Q: A tryptophan sits between a glycine and a methionine in one loop of the target, an RNI-like protein from Mortierellaceae. The binder is a nanobody.

Target sequence: MESVERNKHHIKHLEIKSCAFGQSSTSARCEIISSIIKNSTLVTLDLVNSLIGDNEAVVLSEALKTNSTLATLGLEYNSIGDNGAVALSEALKTNSTLTTLNLTETSIGRNGAQALFESLKTNSTLTNLNLWGISVGEKGAVALSEALKTNSTLTILDLWGGWMESYGAEVLSEALKTNSTLITLELGDNLIGPDGAVALSEALKTNSTLTTLGLESNSIGDSGAQALSDVLKTNSSLIALNLRENSIGPNGAQALSEALKTNSTLTA

Starting nanobody: QVQLQESGGGLVQAGGSLRLSCAASGSTVSNVNVTWYRQAPGKQREWVATMFSNGGTDYASSVEGRFTLSRDNAKNTVYLQMNSLKPEDTAVYYCNLLRGMRSYWGQGTQVTVSS

The predicted pose of the binder on its target:
Amino acid sequence: MESVERNKHHIKHLEIKSCAFGQSSTSARCEIISSIIKNSTLVTLDLVNSLIGDNEAVVLSEALKTNSTLATLGLEYNSIGDNGAVALSEALKTNSTLTTLNLTETSIGRNGAQALFESLKTNSTLTNLNLWGISVGEKGAVALSEALKTNSTLTILDLWGGWMESYGAEVLSEALKTNSTLITLELGDNLIGPDGAVALSEALKTNSTLTTLGLESNSIGDSGAQALSDVLKTNSSLIALNLRENSIGPNGAQALSEALKTNSTLTA
Amino acid sequence: QVQLQESGGGLVQAGGSLRLSCAASGSTVSNVNVTWYRQAPGKQREWVATMFSNGGTDYASSVEGRFTLSRDNAKNTVYLQMNSLKPEDTAVYYCNLLRGMRSYWGQGTQVTVSS
Repeated sequence: MESVERNKHHIKHLEIKSCAFGQSSTSARCEIISSIIKNSTLVTLDLVNSLIGDNEAVVLSEALKTNSTLATLGLEYNSIGDNGAVALSEALKTNSTLTTLNLTETSIGRNGAQALFESLKTNSTLTNLNLWGISVGEKGAVALSEALKTNSTLTILDLWGGWMESYGAEVLSEALKTNSTLITLELGDNLIGPDGAVALSEALKTNSTLTTLGLESNSIGDSGAQALSDVLKTNSSLIALNLRENSIGPNGAQALSEALKTNSTLTA
Repeated sequence: QVQLQESGGGLVQAGGSLRLSCAASGSTVSNVNVTWYRQAPGKQREWVATMFSNGGTDYASSVEGRFTLSRDNAKNTVYLQMNSLKPEDTAVYYCNLLRGMRSYWGQGTQVTVSS
């Protein structure tokens, strides 16, 4: 009788920030992390800025392979690099309960990003992946494109500051033509440029499921704004488009204004 | 408030060397990723190299082997050592860091490589 009531009152959320936990030795942190994940019913674990490096990430990843309760894992502002990202990617291939993974401003580079995206080919439970401020690059963009062609569960992807450039935008745009599950895509500060904006506009001609596209600070310019304006006249699925800080002059602004006269779905 | 100041640019002959500095205030360079970008006239800004908070580095293929990142935590400064410079390295070089969901840029330093 009491197990149902007790489960309702179990602690489901644990947050550890820059605290004494982060001041302990690597082996002590690894033991605590392993014990927390293996011996708890936590739904949310936040380890923001907690001196989590590759060694801790490997231990955490091994525990995740057998954990069946954790849905949200926050690892923001830690020094996890490519080795830790590879370990996390291996855990994602077998874990079936984690839905949200936040790796904001970690030390993950292009190889780690590639590994995380490769795991999306087999993972079918992660819905929100935050990679804000990590390097994706061209290799990561290719891996992401291939993953999005087959993954049908990821809905929110944040790649702010990911170094996609125009080539990365082109490759991602090809996947967006066939992916029908991604809802929110944040690509701020990715060096996309006018050519990348043209490529994304081509994808939006056929993609009818993306509702939020962030393109802040991509040097899109008037010609990129024109391409986006043209597709907005016919795309009826996009609800929010962030174009702040893109060097859009009067001509680009006029093109966007004209498109908004006929577009009835964009509200932001 | 986070501020970035680039220095060390100038005019150099092809094959020469320069060392750029990115001095930060309001944020500790060992706690963030610090990135160098460059922008040649009439071109888009392009990524050059990143010093990660954990001390790792990554380089664009066009500069790998010629450019080297280093960091001096006591001076809160990231350096870009640029060797074997080519005319195509001519650009304004900017450093950047991301902190607290914001992007911070320096004003840039001009590098000109004459043939």

How should I read what follows?

A: Structures and outcomes alike are computed, with a model's assessment of the interface standing in for an assay. Each step is compared with the baseline, the best design so far. Numbering runs sequentially along each chain, without an antibody scheme.

Q: What does F to N at position 52, in the nanobody's CDR2, do?

A: The predicted effect is negative. An aromatic ring gives way to a small polar amide, but neither this variant nor the starting design is placed reliably on the target, so contacts cannot explain the loss.

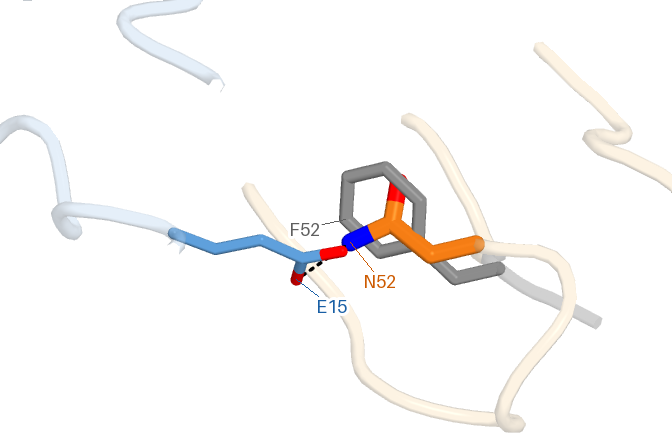
F to N at position 52 near target E15, with the old binder overlaid on the new pose; the old side chain is gray, the new one orange and target residues blue. Dashes in these pictures mark polar contacts in a single prediction; the discussion ignores those that don't recur across predictions.

Q: And that same mutation together with R to N at position 99, in CDR3?

A: The pair is predicted to impair binding. It removes a positive charge as well as the ring, and the placement stays uncertain.

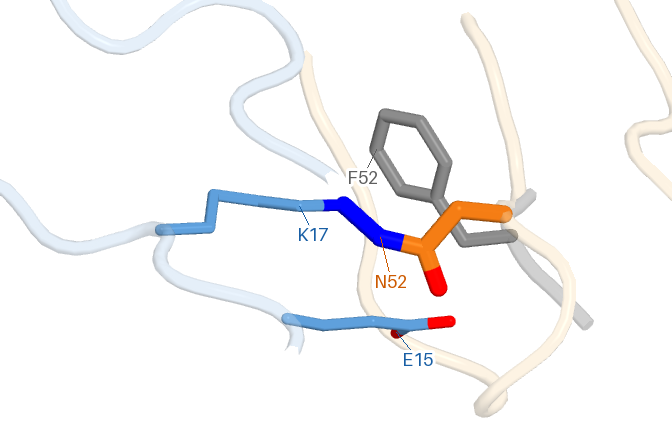
F to N at position 52 near target E15 and K17, with the old binder overlaid on the new pose.

Q: What about N to Q at position 33, in CDR1, with G to H at position 100, in CDR3?

A: The prediction is essentially unchanged. Both side chains grow without settling the pose, and the starting design remains the baseline.

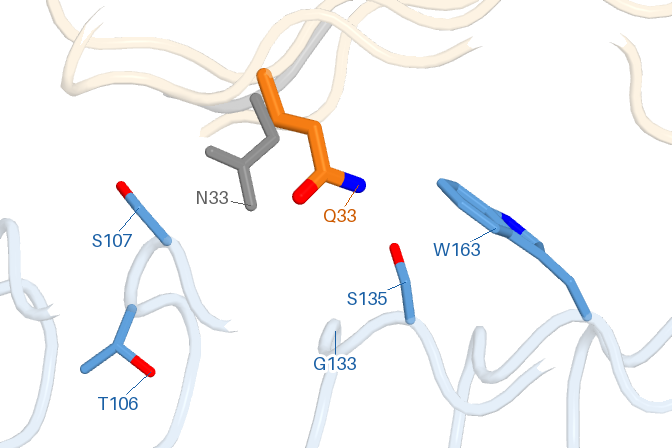
N to Q at position 33, with target T106, S107, G133, S135 and W163.

Q: How do T to V at position 50 and D to Q at position 58, both in CDR2, fare?

A: They come out behind in the prediction. One removes a hydroxyl and the other a negative charge, but with no dependable pose, neither can be singled out.

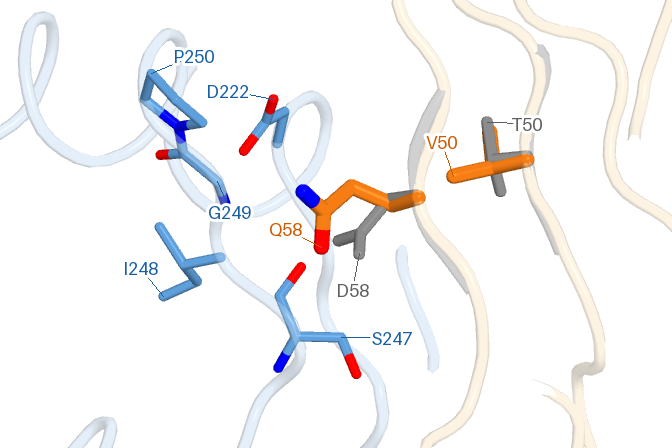
T to V at position 50 and D to Q at position 58, with target D222, S247 and I248 and the old binder overlaid.

Q: Suppose we combine F to Q at position 52, L to H at position 98 and R to K at position 99?

A: The modelled interaction gets weaker. Two hydrophobic side chains, in CDR2 and CDR3, turn polar, while position 99 keeps its charge. No trustworthy contacts show which change matters.

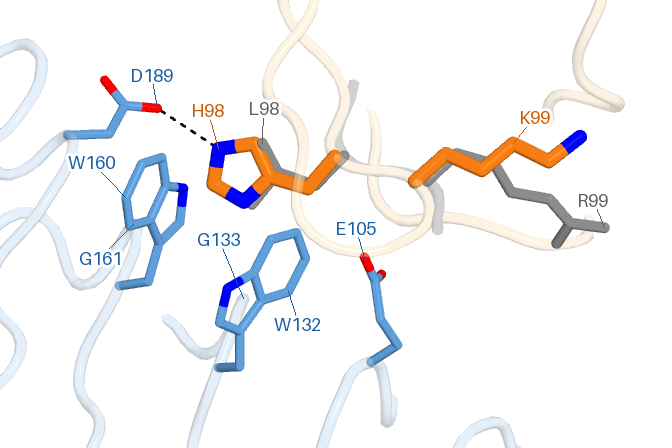
L to H at position 98 and R to K at position 99, with target E105, W132, W160 and D189.

Q: And F to L at position 52 with N to G at position 54?

A: This is expected to hurt. Leucine keeps position 52 hydrophobic, while glycine removes a nearby amide and may loosen CDR2. The docking is still unresolved.

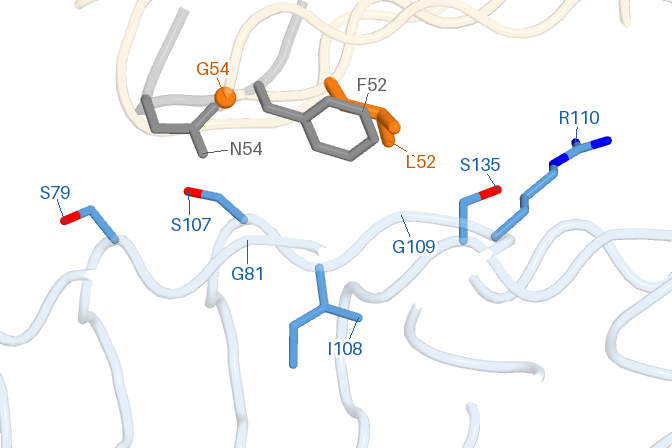
F to L at position 52 and N to G at position 54, with target S107, I108, G109 and S135.

Q: What happens with N to T at position 33 alone?

A: The predicted effect is negative. Threonine is polar like asparagine but branches close to the backbone; the uncertain pose leaves the cause open.

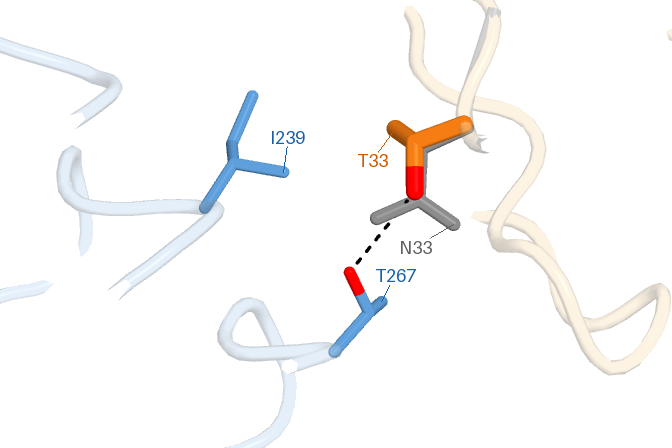
N to T at position 33 near target I239 and T267, with the old binder overlaid.

Q: What of S to Y at position 53 plus D to Y at position 58?

A: The variant falls behind in the prediction. Tyrosines are common at antibody interfaces, but these two give CDR2 no well-defined place on the target.

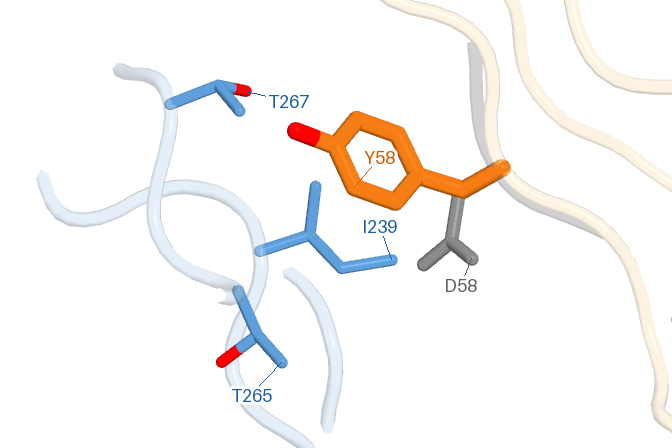
D to Y at position 58 near target I239, T265 and T267, with the old binder overlaid.

Q: How about F to W at position 52, N to L at position 54 and Y to N at position 59?

A: Together they are predicted to impair binding. A larger ring and a leucine enter CDR2 as a tyrosine leaves, and again there are no reliable contacts to interpret.

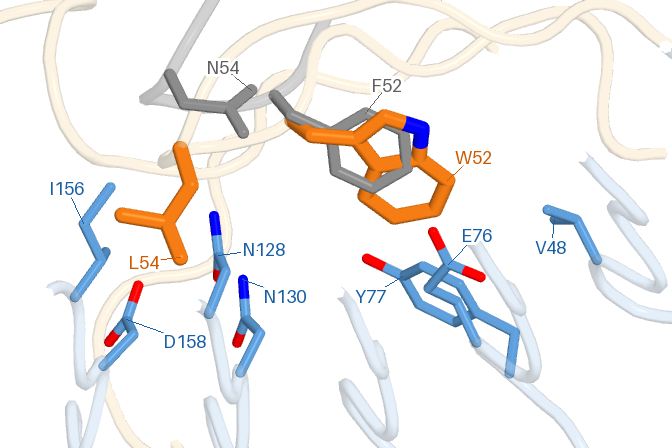
F to W at position 52 and N to L at position 54, with target E76, Y77, I156 and D158 and the old binder overlaid.

Q: And F to R at position 52 by itself?

A: The modelled interaction gets weaker, with the placement still in doubt. Every variant replacing F52 has lost ground, which suggests phenylalanine suits the position, though only asparagine and arginine appear alone. The baseline is still the starting design.

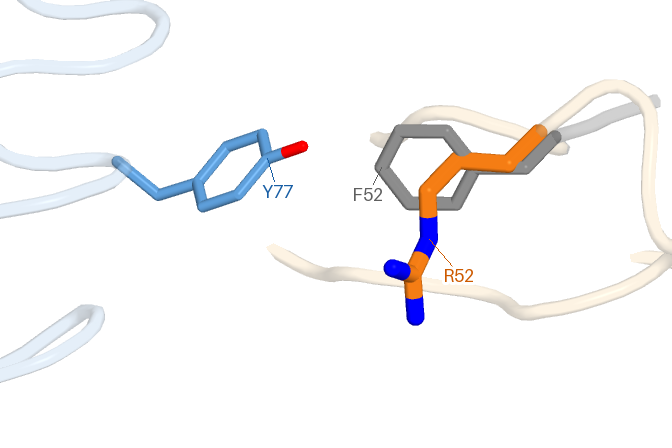
F to R at position 52 near target Y77, with the old binder overlaid.

Q: What does M to Q at position 101, in CDR3, do?

A: It is predicted to improve binding, and it becomes the baseline. The design now has a credible pose, with the binder's Q101 resting against target W132. Glutamine has about the reach of methionine but a polar tip, which may suit a partly exposed spot beside a ring. The earlier pose is too uncertain for a direct comparison.

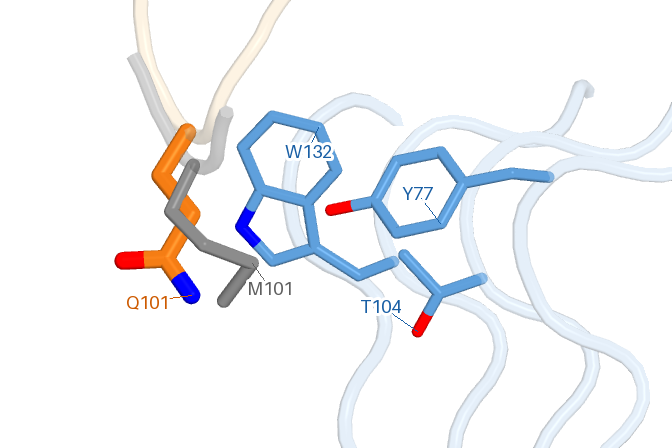
M to Q at position 101, with target Y77, T104 and W132.

Q: Next, S to Y at position 103, also in CDR3?

A: The predicted effect is strongly negative. In the baseline, the binder's S103 forms a hydrogen bond with target D189; with tyrosine, the whole pose becomes unreliable. The bulky ring probably cannot hold its hydroxyl where serine does.

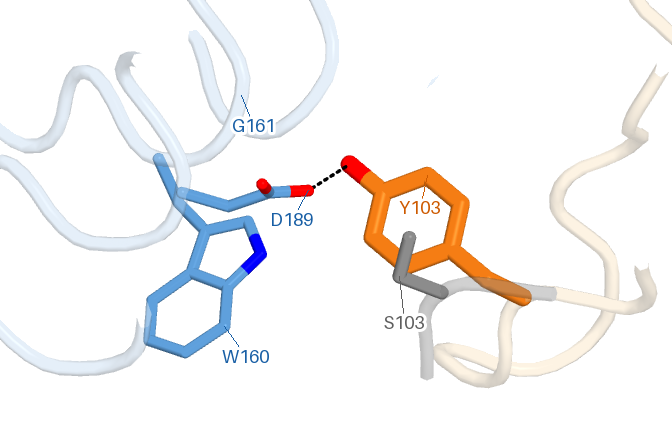
S to Y at position 103, with target W160, G161 and D189.

Q: And R to A at position 99 with S to E at position 103?

A: This is expected to hurt badly, and the defined pose again disappears. The binder's R99 only grazes target E105, whereas S103 bonds to target D189, which a glutamate might repel. Both replacements for serine are larger, so size may also matter, but a cost from the alanine cannot be excluded.

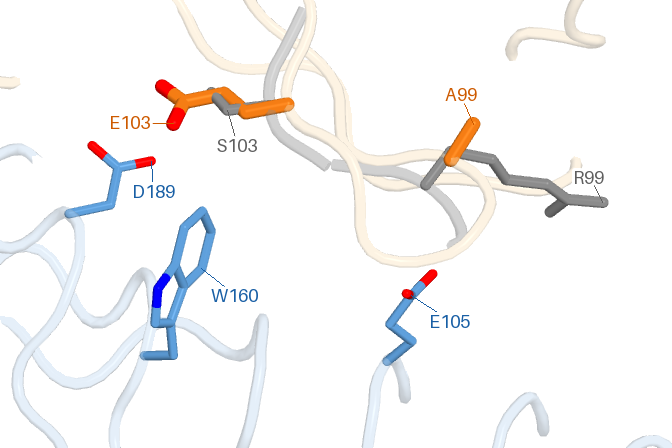
R to A at position 99 and S to E at position 103, overlaid on the earlier pose, with target E105, W160 and D189.

Q: What about D to E at position 58, R to E at position 99 and G to W at position 100?

A: The modelled interaction gets much stronger, and all three join Q101 in the baseline. The binder's W100 keeps glycine's backbone hydrogen bond to target E105 and adds ring contact with target N49 and Y77. The binder's Q101 gains a hydrogen bond to that Y77 and contact with target T104.

At position 58, aspartate's salt bridge to target R110 gives way to a longer glutamate that lies along target G109 and R110 and hydrogen-bonds to the R110 backbone. It also nears the like charge of target D82. The binder's E99, like the arginine before it, just brushes target E105. The added packing plausibly drives the gain, but no mutation is isolated.

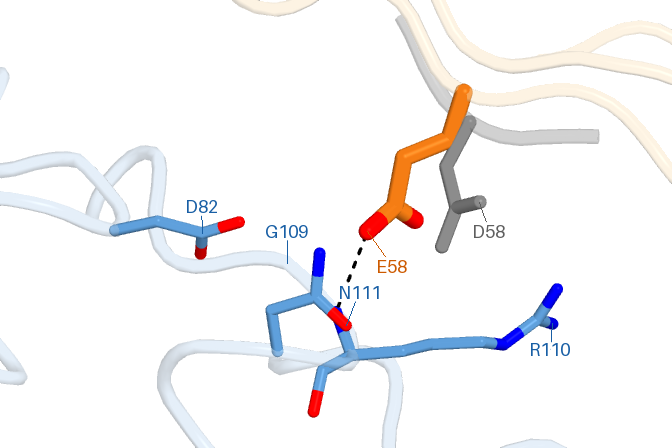
D to E at position 58, with target D82, G109, R110 and N111.

Q: And N to R at position 33 with T to V at position 50?

A: The pair comes out far ahead in the prediction and is kept. The binder's N33 hydrogen-bonds to the backbone of target T106; arginine reaches instead to the backbones of target G133 and G161 and lies against target W163, the tryptophan you mention. Valine turns threonine's marginal contact with that ring into proper packing.

Elsewhere, the binder's W47 leaves target R110, meets target L191 and hydrogen-bonds to target E165, while the binder's F52 gains contact with target S135. Enclosing W163 probably helps, but the two mutations share the credit. V50 also appears in an earlier losing pair, so its value may depend on its surroundings.

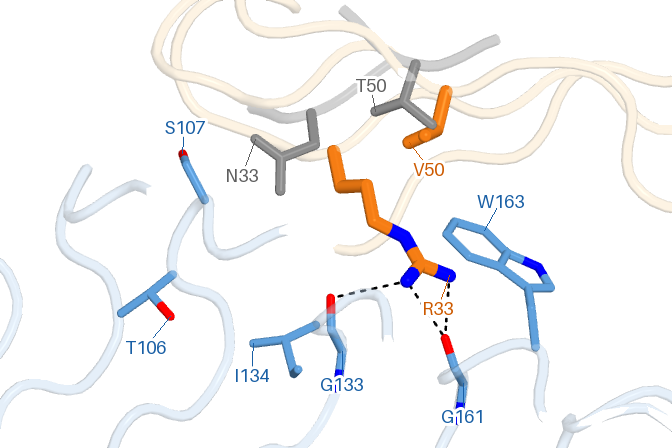
N to R at position 33 and T to V at position 50, with target T106, G133, G161 and W163.

Q: Which design is best overall?

A: The one carrying R33, V50, E58, E99, W100 and Q101. It is predicted to bind far better than the start, with a well-defined interface.

Final nanobody: QVQLQESGGGLVQAGGSLRLSCAASGSTVSNVRVTWYRQAPGKQREWVAVMFSNGGTEYASSVEGRFTLSRDNAKNTVYLQMNSLKPEDTAVYYCNLLEWQRSYWGQGTQVTVSS

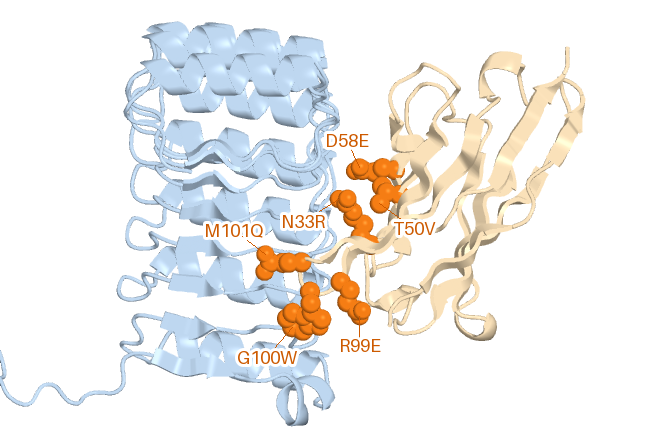
The final complex, with the target pale blue, the binder pale orange and side chains that differ from the start as orange spheres.

Q: What does this target want from a binder?

A: The predictions favor surrounding target W163. Binder R33, T35, V50 and the framework residues Y37 and W47 all touch it, combining nonpolar surfaces with a long side chain at 33 that bonds to the target's backbone.

In CDR2, they favor F52 lying across target S107, I108, G109 and S135, with polar S53 and N54 beside S107. An acid at 58 suits target R110 despite nearby D82: in the final model, binder E58 forms a salt bridge with R110 and a hydrogen bond with target S135.

In CDR3, they favor hydrophobic L98 against target W132 and W160, a large ring at 100 against target N49 and Y77, and glutamine at 101 against target T104 and W132. Backbone hydrogen bonds from 100 and 101 hold target E105.

They argue against replacing F52, which loses in designs with uncertain poses, and against tyrosine or glutamate at 103, although the serine's bond to target D189 is not among the final contacts.